Engineer: The target is the sporulation and cell division protein SsgA from Amycolatopsis: MVMTQVRFPCSVWLLGRGTVEGFWEYSTADPWAVTLHLDGQRWIFARELLRAGLAEPAGDGDVQVMPDTGGNPRVLNVLLRSPSGAARLPVARDTVASLLEASYALVPAGCEAAAVDWPAEWARLADTGPAAA

The starting design is an 81-residue minibinder: MSKEEIRKIIEKAYKDIEKKLERFSPYTKRFLGKFLNEVKTGKFDPRKFAVFKERPEDADDQIRVFRFLIYLAELEEELKQ

Folding the sequences together gives this model.
Amino acid sequence: MVMTQVRFPCSVWLLGRGTVEGFWEYSTADPWAVTLHLDGQRWIFARELLRAGLAEPAGDGDVQVMPDTGGNPRVLNVLLRSPSGAARLPVARDTVASLLEASYALVPAGCEAAAVDWPAEWARLADTGPAAA
Amino acid sequence: MSKEEIRKIIEKAYKDIEKKLERFSPYTKRFLGKFLNEVKTGKFDPRKFAVFKERPEDADDQIRVFRFLIYLAELEEELKQ
């Protein structure tokens, strides 16, 4: 199995913590999603959610992505809600755009399912362990 | 793939996803369950509403369920053509 991935370093300013270093990651093993590795955690988003959010507010419920309208045009805001609280992650717009561009060059929109090892995915979905593939 | 083969895949996936959802916290079950219901009712749009909340102990399983929801939504569309 061959997996390809790209990573883009980033810095995020977090209220109460200051600047935190992390990186964005896209892997062909998870072709619909991108991951932000930040502060020892993984935050996983649909790449299409981030793409839509570059232009105008996108998402609903627990995750919203939107340009920093009326503020810093170089910032994309990721708003997160969970039972443990709410957070805003102001990330660099150009870094997200570059990551998305690289991701679509690797796996074009509409081609995501072909990049996935479905026998392995079915095995891992089952509660009782791997099924014979 | 024939439409009958697609229906069998969809039926198996719904069953396996619903079983997996029972193993998550109440919050995660409700969160992913909303998307599952949207797939079942033809309202799911992964390009607009694909959303995860990662918790370390459940992250890989949550991501896997989401991948299957996208896959199911695509299969459901194929059946309608």
């Amino acid at each position: 199995m061959v997996m390809t991935q790209v990573r883009f370093p980033c810095s995020v300013w977090l209220l109460g913590r200051g600047t935190v270093e992390g990186f964005w990651e896209y892997s062909t093993a998870d072709p619909w999603a991108v991951t932000l590795h930040l502060d020892g955690q993984r935050w996983i988003f649909a790449r299409e959610l981030l793409r839509a959010g570059l232009a105008e507010p996108a998402g609903d419920g627990d995750v919203q992505v939107m340009p920093d309208t009326g503020g810093n045009p170089r910032v994309l805001n990721v708003l997160l809600r969970s039972p443990s609280g709410a957070a805003r992650l102001p990330v660099a717009r150009d870094t997200v755009a570059s990551l998305l561009e690289a991701s679509y060059a690797l796996v074009p929109a509409g081609c995501e399912a072909a990049a996935v090892d479905w026998p392995a995915e079915w095995a891992r979905l089952a509660d009782t362990g791997p099924a014979a593939a | 793939m024939s439409k009958e083969e697609i229906r069998k895949i969809i039926e198996k996936a719904y069953k396996d996803i619903e079983k997996k959802l029972e193993r998550f916290s109440p919050y995660t079950k409700r969160f992913l369950g909303k998307f599952l219901n949207e797939v079942k009712t033809g309202k799911f749009d992964p390009r607009k509403f694909a959303v995860f909340k990662e918790r370390p102990e459940d992250a890989d399983d949550q991501i896997r369920v989401f991948r299957f929801l996208i896959y199911l939504a695509e299969l459901e569309e194929e059946l309608k053509q």

Where do they meet?

Analyst: The binder's first and third helices lie against a helical stretch of the target carrying Trp118, Glu121, Trp122 and Leu125. The third also reaches target Asp30 and Trp32, while a short binder strand and its flanking loops meet target Trp43, Ile44 and Glu48. Every structure and binding outcome here comes from calculation, with no experimental measurement behind it.

Engineer: With that design as the baseline, what does R47H do in the loop before the binder's strand?

Analyst: Predicted affinity decreases. Histidine rests against target Glu48 as arginine does, but the pose shifts and the first helix loses contacts with target Trp122 and Leu125. A shorter, mostly neutral side chain may suit this acidic neighbor less well.

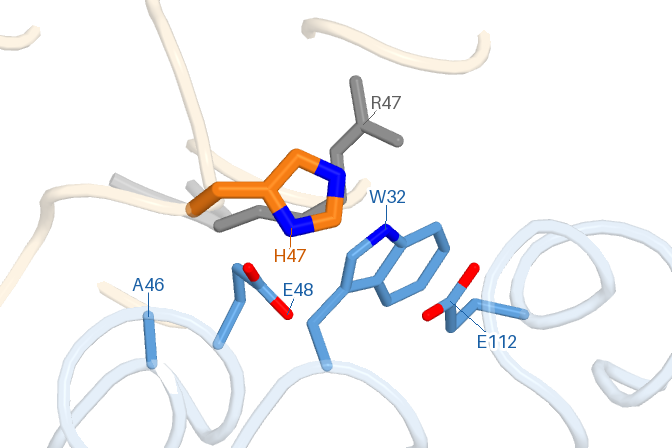
R47H near target Trp32 and Glu48, with the old binder overlaid on the new pose, the old side chain gray, the new one orange and target residues blue. These views use one predicted model apiece and draw its polar contacts as dashes; the text follows the consensus of the predictions, so the two can differ.

Engineer: What about F49D, in the strand?

Analyst: It is strongly disfavored by the calculation. Binder Phe49 has no consistent target contact, yet the mutant cannot be placed reliably. The ring may support the binder's own fold, or aspartate may be unwelcome near target Asp60.

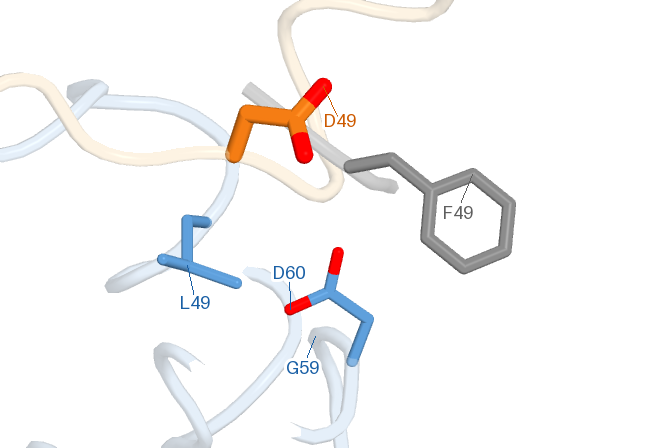
F49D with target Leu49, Gly59 and Asp60.

Engineer: And K20W+A50R, in the first helix and the strand?

Analyst: Predicted affinity decreases sharply. In the baseline, binder Lys20 lies against target Leu125 and binder Ala50 has no stable partner. The mutant has no dependable pose. Both substitutions add bulk, but their effects cannot be separated.

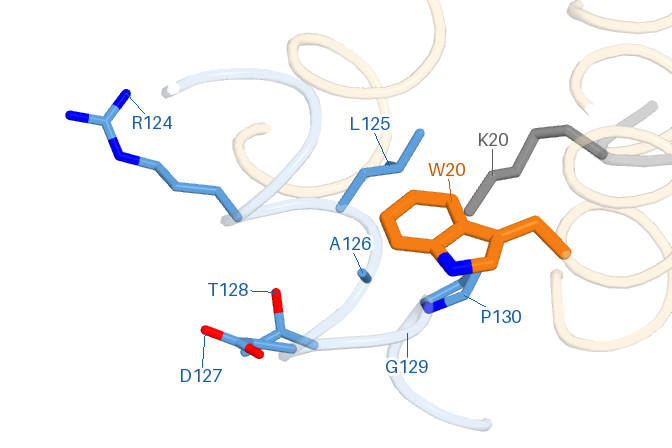
K20W beside the target stretch from Arg124 to Pro130.

Engineer: How does E74R, in the third helix, fare?

Analyst: The calculation disfavors it. Glutamate only grazes target Trp32 and Ala113, whereas arginine leans on Trp32 and forms a salt bridge with target Glu48. However, the binder shifts, and its first helix loses contacts with target Leu125 and Asp127. Those losses plausibly outweigh the local gain.

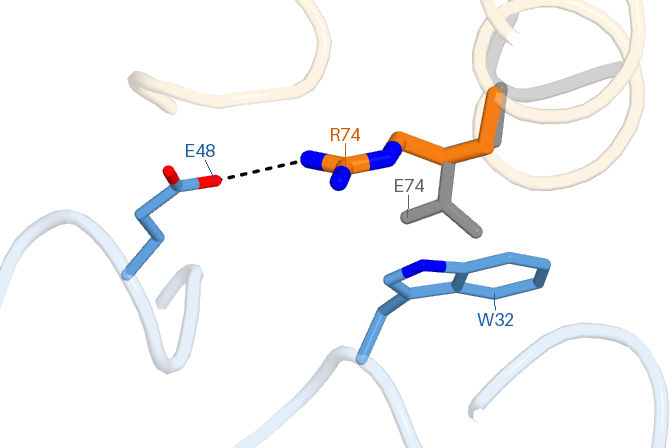
E74R with target Trp32 and Glu48, the old binder overlaid on the new pose.

Engineer: What happens with K20I?

Analyst: There is a large decrease in predicted affinity. Isoleucine might seem a natural partner for target Leu125, which the lysine touches, but no reliable pose emerges. Since the tryptophan-containing mutant behaves likewise, this position may need lysine's flexible reach or its charged tip.

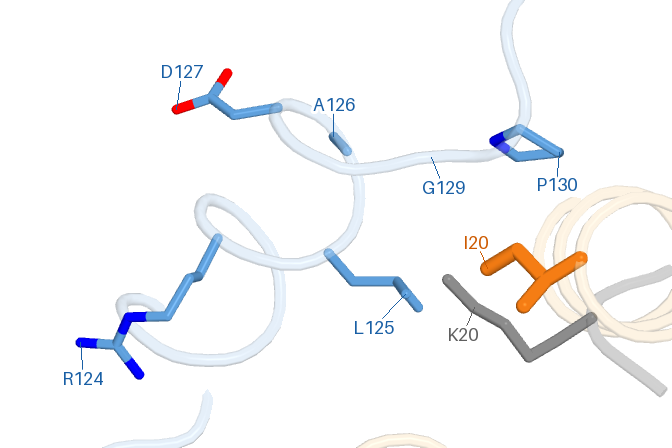
K20I near target Arg124, Leu125 and Asp127.

Engineer: What about K53V, just after the strand?

Analyst: Predicted affinity increases, and this mutant becomes the baseline. Lysine contacts target Trp43; valine instead sits against target Arg42 and Ile44 and makes a backbone-to-backbone hydrogen bond with Arg42. Binder Asp60 gives up its salt bridge to that arginine. Valine's preference for extended backbones probably helps pairing with the target strand, and removing a positive charge near Arg42 may help too.

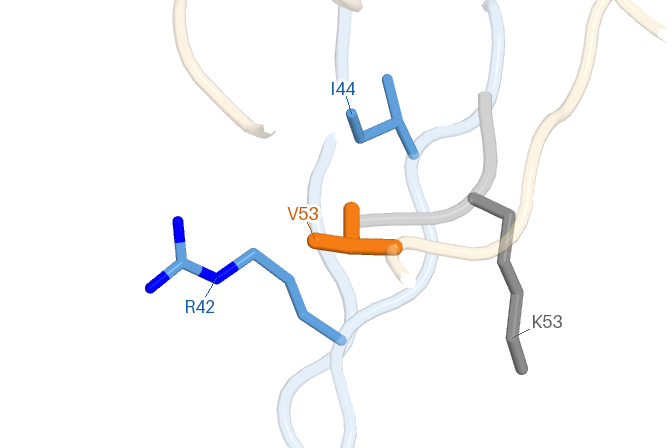
K53V with target Arg42 and Ile44, the old binder overlaid on the new pose.

Engineer: And A59S+F68M, both in the third helix?

Analyst: The pair is heavily disfavored by the calculation. Serine keeps alanine's contact with target Arg42 and adds a hydrogen bond. Binder Phe68 spans target Trp118, Glu121, Trp122 and Leu125, while methionine reaches only Leu125. Losing touch with Trp122 could matter, though neither substitution is isolated.

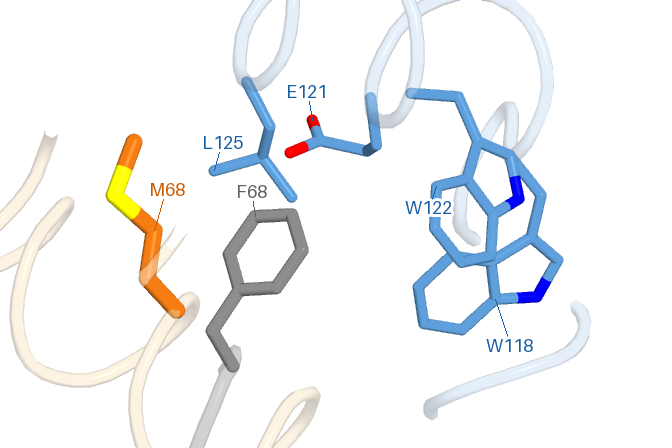
F68M among target Trp118, Glu121, Trp122 and Leu125.

Engineer: What does P46R do, in the loop before the strand?

Analyst: The calculation favors it, so it joins K53V in the baseline. Proline hardly reaches target Ala46, while arginine lies along target Glu48 and forms a salt bridge with it. The benefit could come from the added packing or from releasing proline's backbone constraint, so it need not depend on charge.

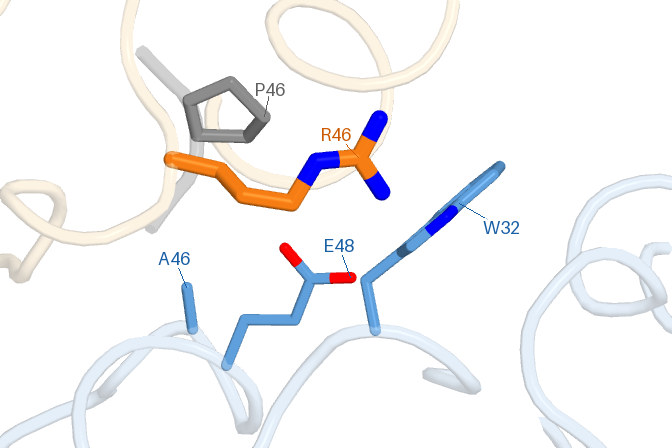
P46R with target Trp32, Ala46 and Glu48.

Engineer: How about F52L+R64H, in the strand and third helix?

Analyst: Predicted affinity decreases steeply. Leucine retains target Gln41 and Trp43 but loses Ser82 and Pro83. Histidine hydrogen-bonds to target Glu121 where arginine forms a salt bridge. Losing that charge pair is a plausible cost, although the two substitutions are confounded.

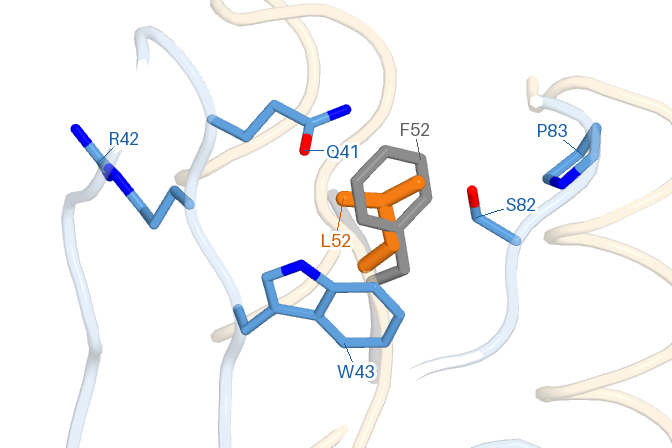
F52L near target Gln41, Trp43, Ser82 and Pro83.

Engineer: And F52K+F68V?

Analyst: Together they increase predicted affinity, and both enter the baseline. Lysine stays against target Gln41 and Trp43 and adds a hydrogen bond to Gln41, so a long chain with a polar tip may suit this partly polar patch. Valine keeps target Trp122 and Leu125 while giving up Trp118 and Glu121. Neither earns sole credit, but in this combination both aromatic rings are dispensable.

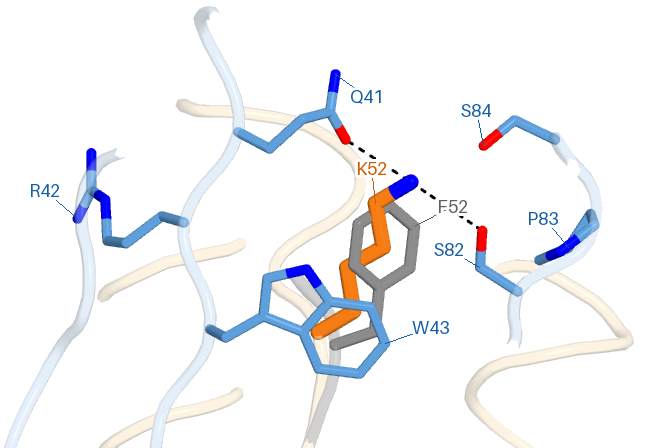
F52K near target Gln41, Trp43 and Ser84.

Engineer: What does F35R do in the second helix?

Analyst: Predicted affinity is about level, and the baseline stays. Phenylalanine has no regular target partner, while arginine forms a salt bridge with target Asp60. Binder Lys34 loses its own bridge to that residue, and binder Phe31 leaves target Asp62, so the changes may cancel.

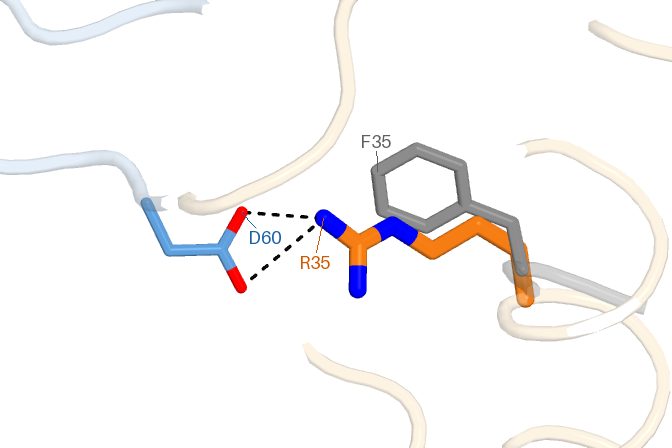
F35R with target Asp60.

Engineer: What does R47H do on the present baseline?

Analyst: It is again disfavored by the calculation. Here binder Arg47 touches target Glu48 and Ala52 and shares a backbone hydrogen bond with target Gly59. Histidine keeps only Glu48, suggesting that arginine seats this loop more fully.

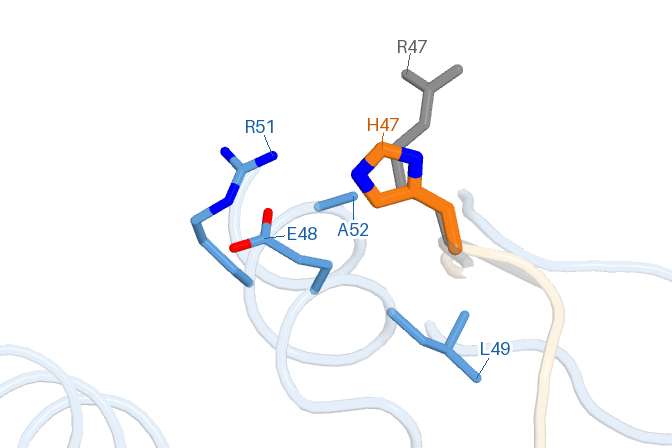
R47H with target Glu48, Leu49, Arg51 and Ala52.

Engineer: And R46V next door?

Analyst: Predicted affinity scarcely changes, so binder Arg46 stays. Valine preserves the packing against target Glu48 without the salt bridge. This suggests that the earlier gain owes more to packing or to removing proline than to positive charge.

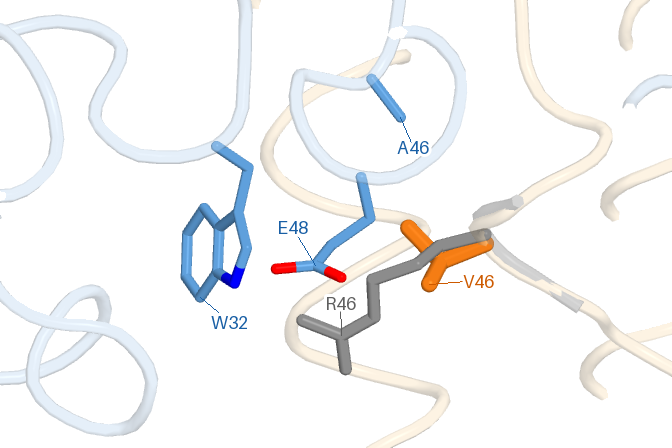
R46V with target Trp32, Ala46 and Glu48.

Engineer: What about K12E, in the first helix?

Analyst: The calculation has no real preference, and the baseline holds. Lysine just brushes target Ala126 and glutamate makes no lasting contact, consistent with a peripheral position that tolerates either charge.

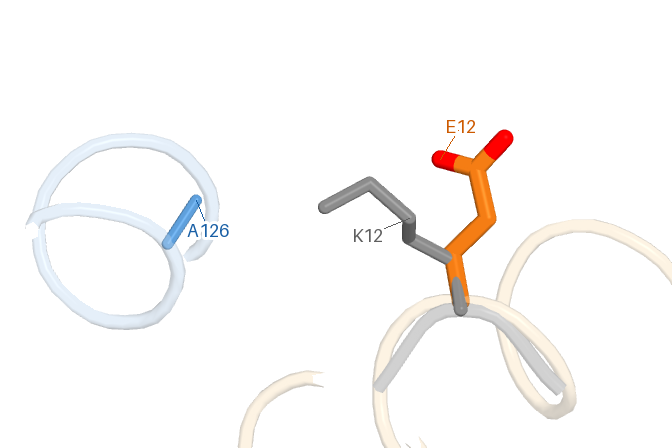
K12E with target Ala126.

Engineer: How does I17V+N37E fare, across the first two helices?

Analyst: Predicted affinity is essentially unchanged, and neither is kept. The smaller valine still reaches target Leu125, while binder position 37 has no consistent target contact with either side chain.

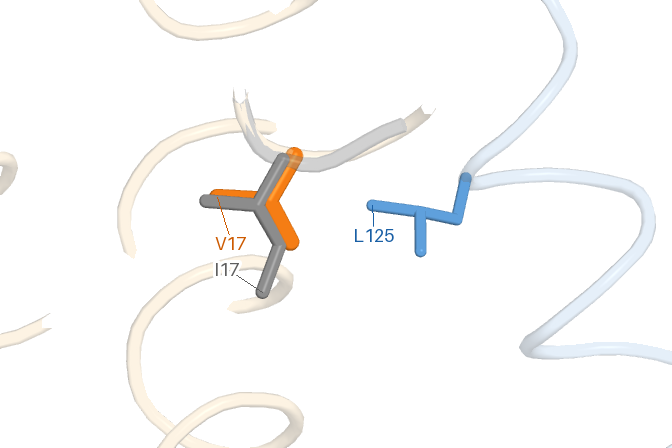
I17V with target Leu125.

Engineer: And F35R+I63A, in the second and third helices?

Analyst: This pair is favored by the calculation and becomes the baseline. Binder Arg35 again takes over the salt bridge to target Asp60. Isoleucine presses against target Ile44, whereas alanine only skims Ile44 and Asp30. Binder Arg67 gains packing with target Asp30, and binder Lys20 a hydrogen bond to the backbone of target Arg124. Because F35R alone is neutral, I63A appears to make the difference, at least alongside it, perhaps by letting the helix settle closer.

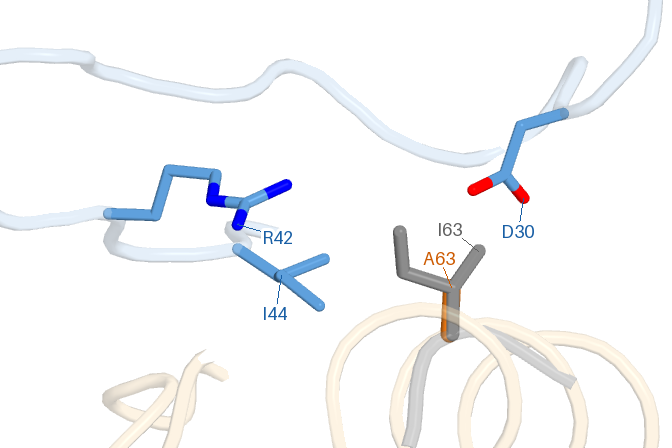
I63A with target Asp30, Arg42 and Ile44.

Engineer: What happens with K52H+I70K, in the strand and third helix?

Analyst: Predicted affinity decreases greatly. Histidine keeps target Gln41 and Trp43 but lacks lysine's hydrogen bond to target Ser84. Binder Lys70 still meets target Trp32, though it puts a charge where isoleucine offers a hydrophobic surface. Binder Arg35 and Arg47 also lose contacts. Either substitution could be responsible.

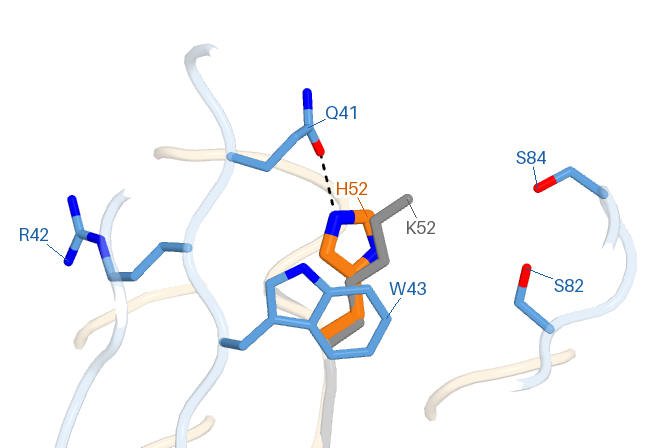
K52H near target Gln41, Trp43 and Ser84.

Engineer: And I9Y+E74V, in the first and third helices?

Analyst: The calculation rates it about even, so neither is adopted. Tyrosine loses isoleucine's contact with target Trp122. Valine loses glutamate's hydrogen bond to target Trp32 but removes a like charge near target Glu112. These effects may offset one another, or each may be small.

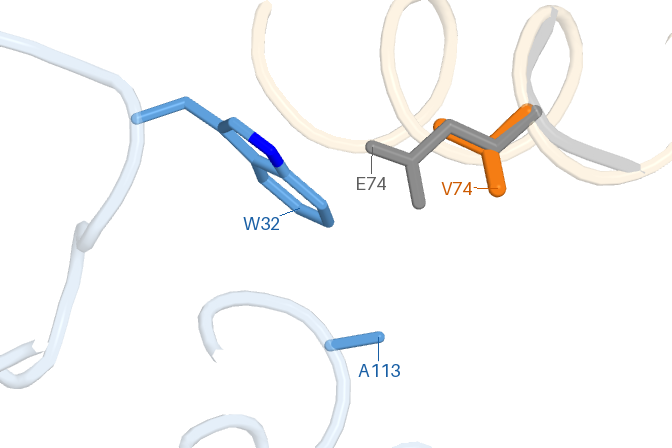
E74V with target Trp32 and Ala113.

Engineer: Which design ranks highest overall?

Analyst: The one carrying F35R+P46R+F52K+K53V+I63A+F68V, with a confidently modelled interface and predicted affinity far above the start: MSKEEIRKIIEKAYKDIEKKLERFSPYTKRFLGKRLNEVKTGKFDRRKFAVKVERPEDADDQARVFRVLIYLAELEEELKQ

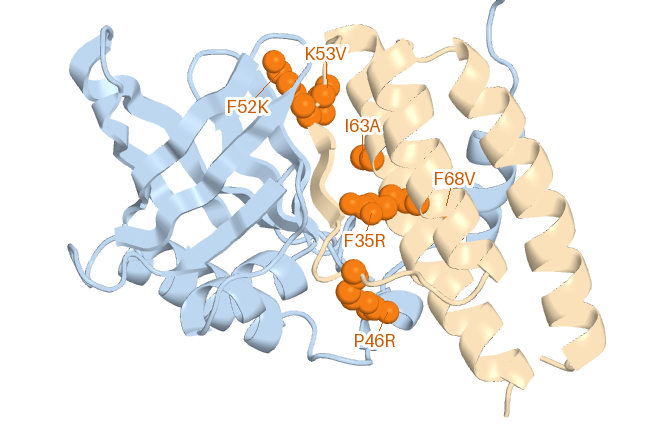
The whole final complex, with the target pale blue, the binder pale orange and side chains that differ from the start as orange spheres.

Engineer: What does this target want from a binder?

Analyst: The predictions favor a binder strand whose Phe49, Val51 and Val53 pair by backbone hydrogen bonds with target Ala46, Ile44 and Arg42. Valine suits binder position 53, and lysine suits 52 when accompanied by valine at 68. Beside target Glu48, arginine is preferred to histidine at binder position 47, while either arginine or valine serves in place of proline at 46.

On the helices, the favored design sets binder Ile17, Val68, Ile70 and Tyr71 against the target's hydrophobic Leu125, Trp122, Trp32 and Trp118. Binder Arg64 and Arg67 between them pair with the acidic target Glu121 and Asp30, and position 63 is small, alongside arginine at 35. Binder positions 12 and 37 appear tolerant.

The predictions argue against aspartate at binder position 49, isoleucine in place of Lys20 and arginine at 74. They also disfavor K20W+A50R, A59S+F68M, F52L+R64H and K52H+I70K as pairs. An added salt bridge is no guarantee of higher predicted affinity, especially when it displaces contacts the binder already has.